The target is the probable GTP-binding protein EngB from Candidatus Kinetoplastibacterium, shown here as a sequence that may be a single domain of it. EngB proteins belong to a family of bacterial GTPases linked to ribosome assembly.

Target sequence: MSLLHTASFYISSQRTNQLPPESEPEICFLGRSNVGKSTAINIITNQKRLAFSSKTPGRTRLINMFSLKKNENIFGYLVDIPGYGYSTLSTKEQKDIGITITDYIKNRKSIESFVLLLDVRRGITSLDLQLINLINPLNKPLVILITKTDKLNYEKRIKTKNHIEKQLESFNNIKTIINFSAKQKTGVSELSDYIERLILFKKDRI

The binder is a nanobody, a small single-domain antibody fragment that usually grips its target with three loops, CDR1, CDR2 and CDR3. Residues are numbered sequentially along each chain. The effects below come from comparing how a structure prediction model scores each interface, so structures and outcomes alike are computed, not measured.

Starting nanobody: QVQLVESGGGLVQAEGSLRLSCLVSGDISSFYLMGWYRQAPGKQREFVARIIRSGGKDYADSVRGRFTISKDNSKKTLYLQMGSLQPEDTAVYYCRLIDYDGYWGQGTQVTVSS

Backbone model:
Amino acid sequence: MSLLHTASFYISSQRTNQLPPESEPEICFLGRSNVGKSTAINIITNQKRLAFSSKTPGRTRLINMFSLKKNENIFGYLVDIPGYGYSTLSTKEQKDIGITITDYIKNRKSIESFVLLLDVRRGITSLDLQLINLINPLNKPLVILITKTDKLNYEKRIKTKNHIEKQLESFNNIKTIINFSAKQKTGVSELSDYIERLILFKKDRI
Amino acid sequence: QVQLVESGGGLVQAEGSLRLSCLVSGDISSFYLMGWYRQAPGKQREFVARIIRSGGKDYADSVRGRFTISKDNSKKTLYLQMGSLQPEDTAVYYCRLIDYDGYWGQGTQVTVSS
Repeated sequence: MSLLHTASFYISSQRTNQLPPESEPEICFLGRSNVGKSTAINIITNQKRLAFSSKTPGRTRLINMFSLKKNENIFGYLVDIPGYGYSTLSTKEQKDIGITITDYIKNRKSIESFVLLLDVRRGITSLDLQLINLINPLNKPLVILITKTDKLNYEKRIKTKNHIEKQLESFNNIKTIINFSAKQKTGVSELSDYIERLILFKKDRI
Repeated sequence: QVQLVESGGGLVQAEGSLRLSCLVSGDISSFYLMGWYRQAPGKQREFVARIIRSGGKDYADSVRGRFTISKDNSKKTLYLQMGSLQPEDTAVYYCRLIDYDGYWGQGTQVTVSS
């Protein structure tokens, strides 16, 4: 049984300072609204409804933490950050989400890695680039998850993927770029292996 | 209570090969992380190779390409296949298993002569 399959809801919060004290590694999931972030979390944890979609009222602006534990020992957390760029939110609501995202990213020291989801059909948006530029000086690994690859024909998918890779080649903190499909289970093992290794290797101190 | 017993060490010529084994008294499949570490005389214990339960592997730069870690759940054994051995690989080799707390074996001596 994978460590990720132990995932369970831990806490929700509107603000970083309401989260529990920093302790174990945190893996932070980021992306635009409706990019498939909740689906990706649910697939790698083998749970149907652990993470909520951006369409769930009242949950779109919360930081959600999920613990990875065995026998009351917490190994780490998966952190689901509010999606950005949701067009039905007011300008004030979108600003508040941006503040929440920025505050968590800059101030939460327990973050060991970021996972940024990009929809292959949209490529890298300006909001995605702003976020990548925010993360880059933090010297923490960033994994890019290219989602919804099943929505494009082969030629368009390859062209868009190559464009994304070209745009990202100058960033030195990009650890890997994973083609991900929840429907076809593409990239699930690769993402799961990355997260498990990162968390478990933190326990391997001499 | 989990016990770890290393074996397969010994004296070998440079460029030679050895296979280390770590026999586990308990169910090896219950551990999230397993690894090999070594300590040369007068030095701190250092990481050599490790494997997570799902099969992902990691190696120290000094052994990458020469050493291979593997496990056999049915035999309750962790392995380290060491190839192209050099005098600098001389050390006591320890296995370690982690489920949250870490467990160490007693170690097995590997000596590589020139």

The modelled site brings together the target's first few residues, a strand carrying K70, N73 and F75, and a C-terminal helix running into a short tail. It is a mix of grease (L3, F75, L200, F201, I206) and charge: K70, R197 and K203 are positive, E196 and D204 negative. In the starting design, CDR1 lays Y32 and L33 over the greasy parts. CDR2 adds I52 against the helix and R50 in a salt bridge with the target's D204. In CDR3, R96 also pairs with D204, while I98 and Y100 lie against the strand and K203. Each variant below changes the running best, which at first is this starting design.

The first variant is G102S, near the end of CDR3. Upon this swap, the complex with the target is predicted to form about as readily as before. Neither the binder's glycine nor the serine that replaces it has a steady contact with the target, which fits a neutral result. The starting design remains the running best.

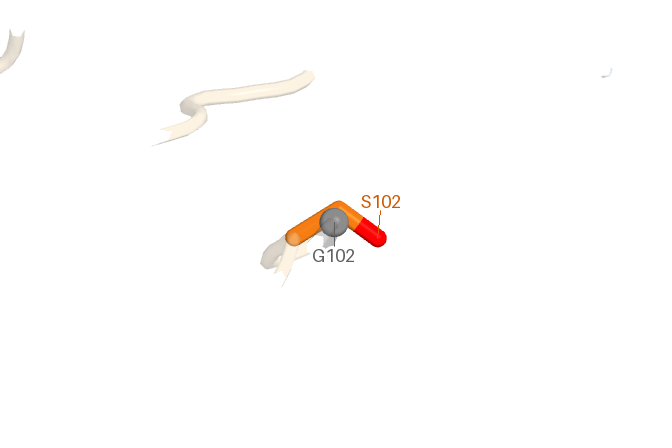
Close-up of G102S in the binder's CDR3, with the old side chain in gray and the new one in orange; no target residue is near enough to be drawn. Each close-up shows one of several predicted models, with close polar atoms joined by dashes; the discussion ignores those that don't recur across predictions.

Next comes D101N, one position earlier in the same loop. According to the prediction, it makes the binder worse at holding the target. D101 has no steady contact to lose, and the model does not place the asparagine with confidence. The swap removes a negative charge while keeping a similar size, but the contacts don't show why that matters. The running best is unchanged.

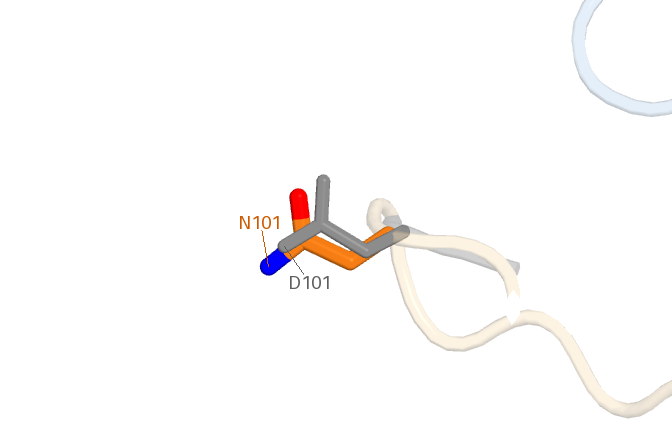
Close-up of D101N in the binder's CDR3, with no target residue near enough to be drawn.

D99S moves to the middle of CDR3. This swap appears to impair binding to the target badly, in the model's view. D99 only grazes the target's F75, so little visible contact is at stake, and the serine's position is uncertain. One plausible reason is charge: K70 and K203 make this part of the target positive, and serine gives up the aspartate's negative charge. The starting design stays in place.

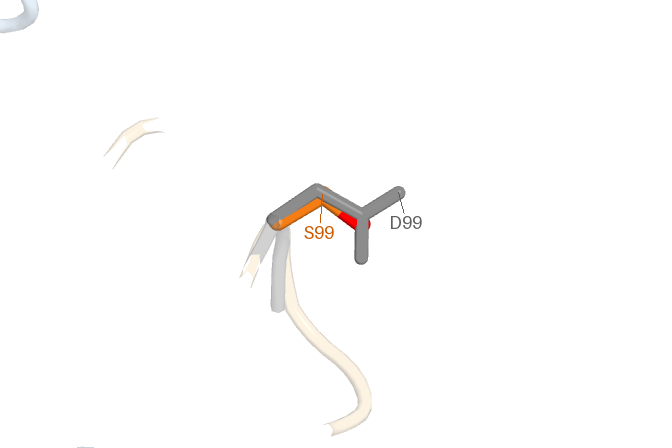
Close-up of D99S in the binder's CDR3, with no target residue near enough to be drawn.

D99M tries a long, greasy side chain at the same position. Upon this swap, the complex is predicted to form far less readily. The methionine has no reliable placement, so its contacts can't be read. Like serine, though, it lacks the negative charge, so the same inference covers both. The running best does not move.

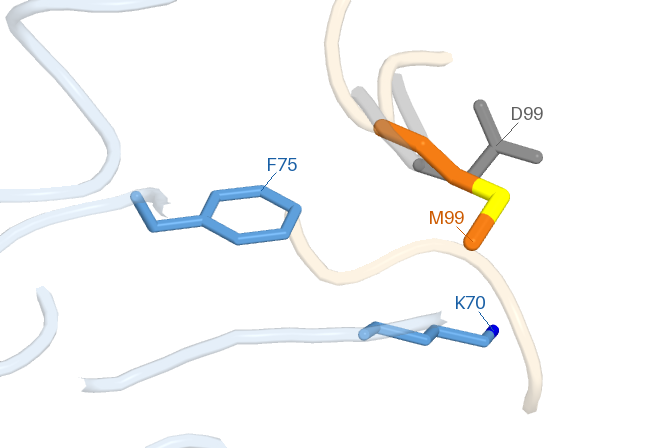
Close-up of D99M, laid onto the earlier design's pose, with the target's K70 and F75.

R50S turns to CDR2. The prediction is that it makes the binder worse at holding the target. R50 does two jobs in the running best: it packs on the target's F201 and forms a salt bridge with D204. Serine is short and uncharged, so it probably can't replace either, though its own pose is unclear. The arginine stays.

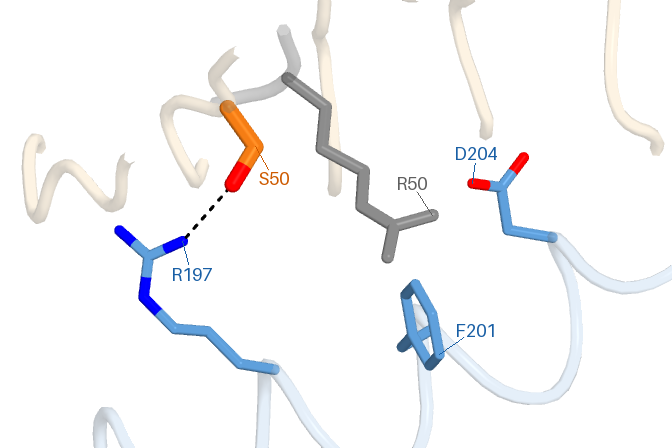
Close-up of R50S in the binder's CDR2, with the target's R197, F201 and D204.

The next variant pairs two CDR2 swaps, R50V + D58S. Together they appear to impair binding to the target severely, as modelled. Valine is greasy but has no charge to offer D204, which probably hurts, as it may have with serine. D58 also packs on F201, and that contact can no longer be counted on. Neither new side chain is confidently placed, and the pair doesn't show how much each swap contributes. Both are dropped.

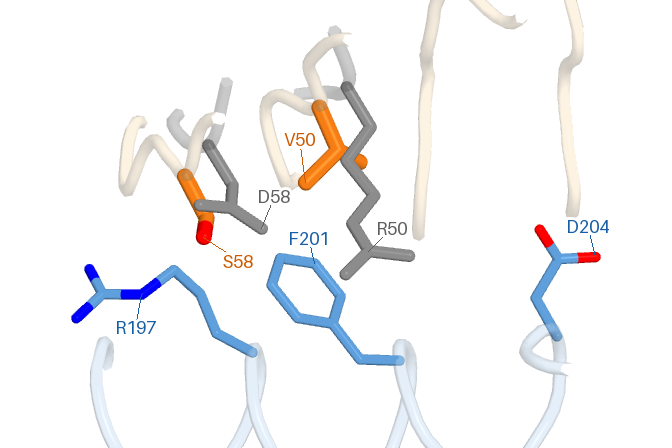
Close-up of R50V + D58S in the binder's CDR2, with the target's R197, F201 and D204.

G56V + Y100T changes CDR2 and CDR3 at once. Upon these swaps, the complex is predicted to form more readily. G56 barely meets the target's D193 and R197, while V56 packs against both, perhaps because valine has a side chain to offer where glycine has none. Y100 gives up its packing on N73, F75 and K203 and its hydrogen bond to K203, and T100 only brushes N71 and N73. A few contacts elsewhere go too, including the S54 hydrogen bond to E196. The new CDR2 contact may be what pays for these losses, but the pair can't prove it. This variant becomes the running best.

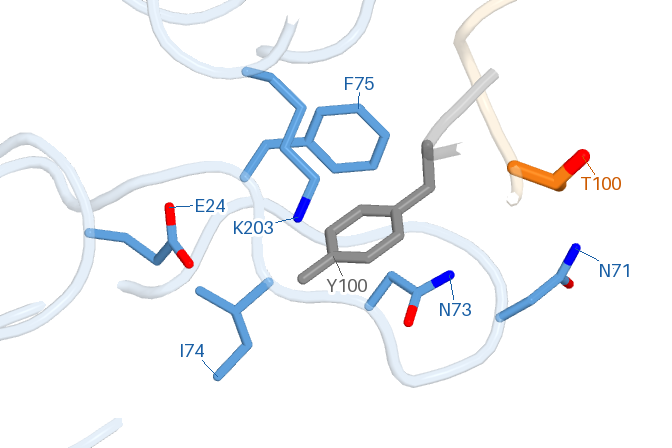
Close-up of the Y100T swap from G56V + Y100T, with the target's E24, N71, N73, I74, F75 and K203.

I52F + T100Y works from that new design, putting tyrosine back at position 100 and changing CDR2 as well. According to the prediction, the pair makes the binder worse at holding the target. I52 packs on the target's R197, L200 and F201, a snug greasy contact. Phenylalanine is greasy too but bulkier, and may not fit as well. Neither new side chain has a dependable pose, and the two effects can't be separated here. The running best keeps I52 and T100.

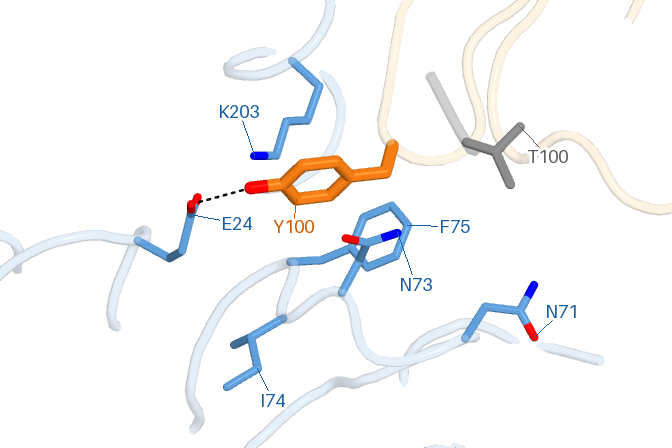
Close-up of the T100Y swap from I52F + T100Y, with the target's E24, N71, N73, I74, F75 and K203.

F31I is a swap in CDR1. It appears to improve binding to the target, by the model's estimate. F31 has no steady contact, whereas I31 lightly touches K70. Elsewhere, the binder's I98 packs on K203 again. These are small changes, and they only partly account for the gain. F31I is carried forward.

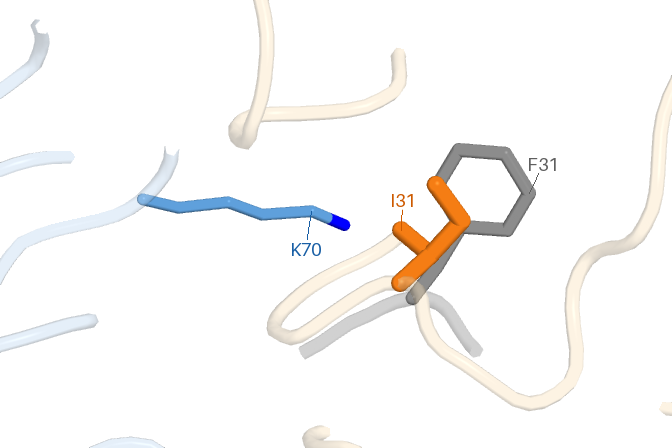
Close-up of F31I in the binder's CDR1, with the target's K70.

D99Y returns to the middle of CDR3, where D99 now forms a salt bridge with the target's K70. Upon this swap, the complex is predicted to form far less readily. Tyrosine can't make that salt bridge, and it only skims N71 and F75. Other contacts disappear as well: the hydrogen bond from S30's backbone to K70, Y37's packing on D204 and I98's packing on K203. As with serine and methionine, the missing negative charge is the likeliest reason. D99 stays.

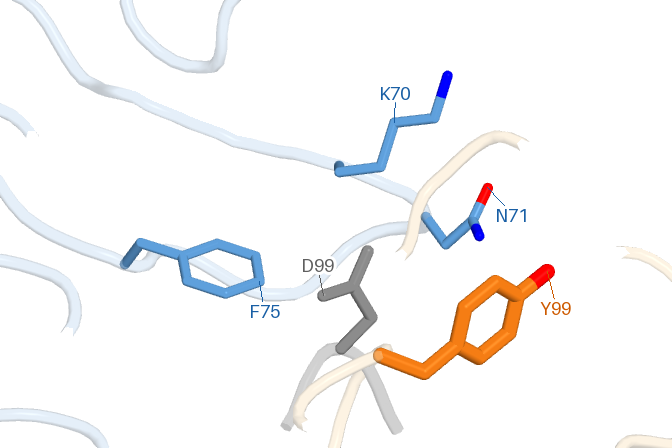
Close-up of D99Y in the binder's CDR3, with the target's K70, N71 and F75.

R50H + D101Y changes one residue in CDR2 and one in CDR3. The prediction is that the pair makes the binder far worse at holding the target. R50 again packs on F201 and pairs with D204. Histidine is mostly uncharged at neutral pH, so it is probably a weaker partner for that aspartate. D101 has only a light touch on N73 to lose. Neither replacement is placed with confidence, and the blame can't be divided. The running best stands.

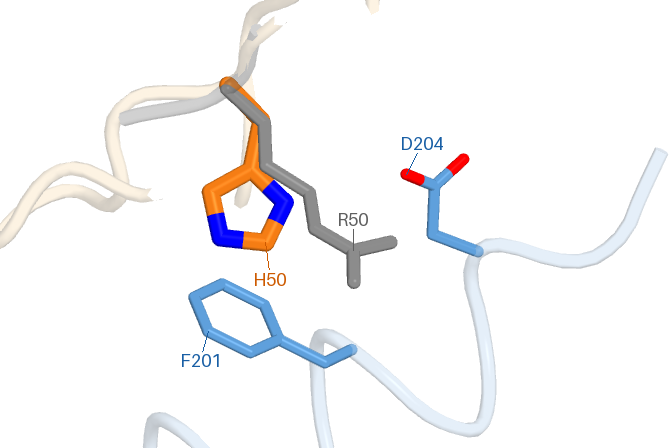
Close-up of the R50H swap from R50H + D101Y, laid onto the earlier design's pose, with the target's F201 and D204.

V56E revisits the valine in CDR2. This swap appears to impair binding to the target strongly, again as a prediction. V56 packs on the target's D193. Glutamate brings a negative charge close to that aspartate, and the two would be expected to repel. R197 is nearby and could in principle offset this, but the glutamate's pose is too uncertain to tell. V56 is kept.

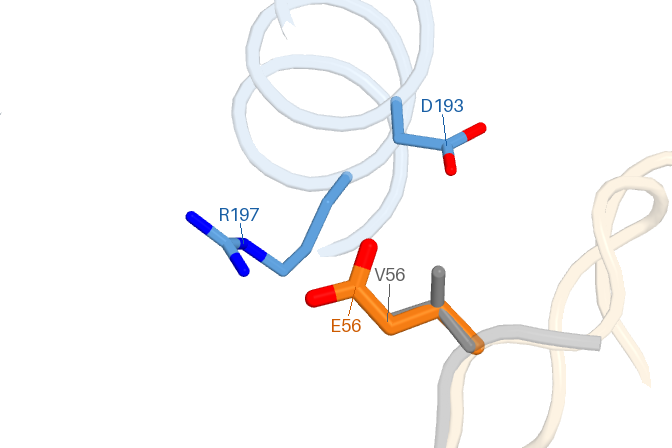
Close-up of V56E, laid onto the earlier design's pose, with the target's D193 and R197.

T100Y now comes alone. Upon this swap, the complex is predicted to form far more readily. Oddly, neither T100 nor Y100 has a steady contact with the target. The changes lie elsewhere: Y32 gains a hydrogen bond to the backbone of M1, and R50 gains one to the backbone of F201, while S54 and V56 lose contacts with D193. How position 100 leads to this is not visible in the contacts. The result does cast suspicion on I52F in the earlier pair, although that pair was built before F31I. T100Y joins the running best, which now differs from the starting design only by F31I and G56V.

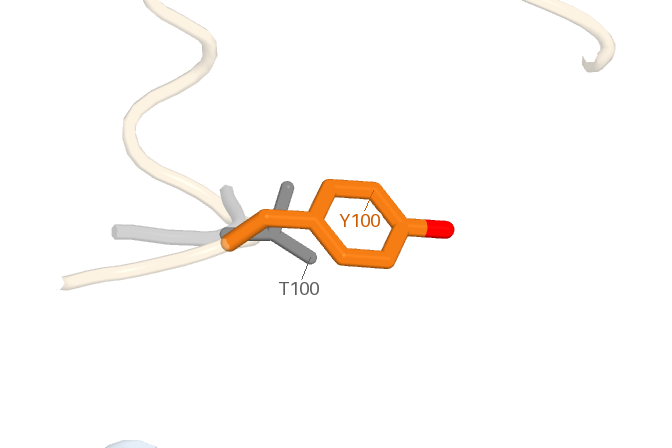
Close-up of T100Y in the binder's CDR3, with no target residue near enough to be drawn.

D99Y + D101I swaps both CDR3 aspartates. According to the prediction, this makes the binder far worse at holding the target. D99 both packs on K70 and forms a salt bridge with it, and D101 lightly touches N73. Losing the charge opposite K70 is again the likely problem, since D99Y alone also does badly. What D101I adds is unknown, and neither new side chain is reliably placed. Both aspartates remain.

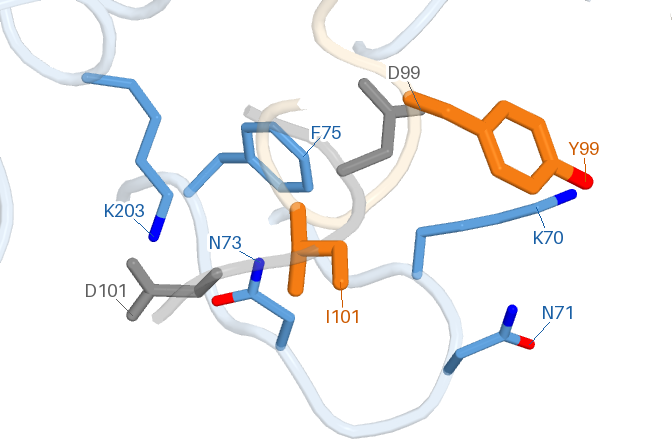
Close-up of D99Y + D101I in the binder's CDR3, with the target's K70, N71, N73, F75 and K203.

I98N also sits in CDR3. It appears to impair binding to the target greatly, according to the model. I98 packs on F75, K203 and D204, and its backbone hydrogen-bonds to N73. N98 keeps only a hydrogen bond to D204, and D99 loses its packing on K70. A polar side chain is probably a poor substitute for a greasy one beside F75. I98 stays.

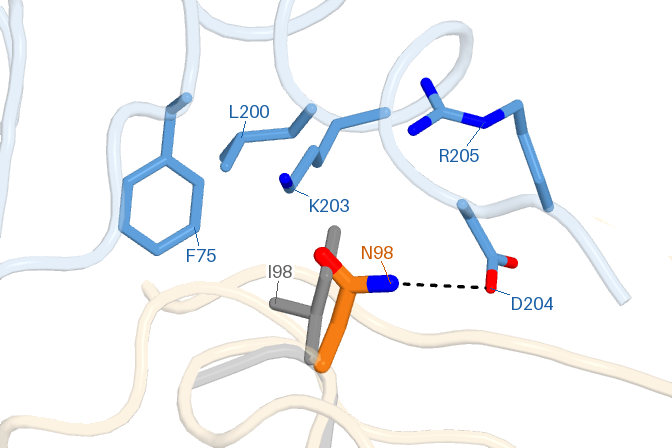
Close-up of I98N in the binder's CDR3, with the target's F75, L200, K203, D204 and R205.

The overall best is therefore the T100Y variant, which carries F31I and G56V relative to the start. It is predicted to bind far better than the starting design, with a confidently modelled interface.

Final nanobody: QVQLVESGGGLVQAEGSLRLSCLVSGDISSIYLMGWYRQAPGKQREFVARIIRSGVKDYADSVRGRFTISKDNSKKTLYLQMGSLQPEDTAVYYCRLIDYDGYWGQGTQVTVSS

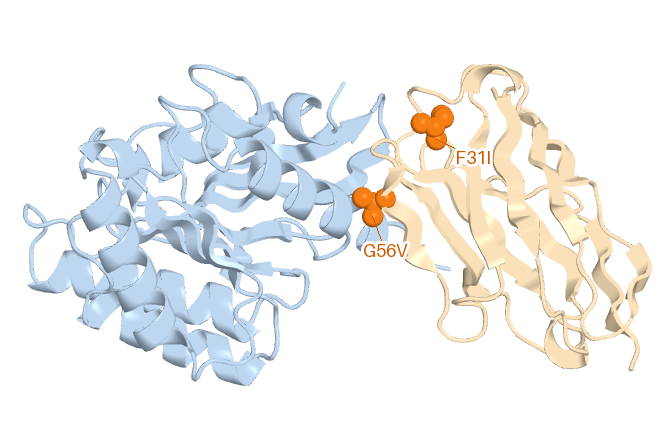
The whole final complex, with the target in pale blue, the binder in pale orange, and the side chains that differ from the start as orange spheres.

What does this target want from a binder? The predictions favor matching its charges first. Position 99 should keep its aspartate, which faces K70: serine, methionine and tyrosine each do far worse alone, and all three lack the negative charge. Position 50 should keep its arginine, which reaches both D204 and F201. Serine does worse alone, and valine and histidine do far worse, though each of those came with a second swap.

Next come the greasy contacts. Position 98 favors isoleucine against F75, and polar asparagine is best avoided. Position 52 seems to suit isoleucine against L200 and F201, with phenylalanine a doubtful choice because it was never tried alone. Position 56 favors a small greasy side chain such as valine beside R197. Glutamate should be avoided there, and valine's advantage over glycine is likely but not isolated.

Some preferences lack a clear explanation. Isoleucine at 31 and tyrosine at 100 are favored in the final design, yet their own contacts say little about why. D101 is best left alone, since even the mild change to asparagine costs something, while G102 tolerates serine. Finally, Y32, L33, Y37 and R96 hold much of the modelled interface but were never varied, so keeping them is a sensible default, not a tested lesson.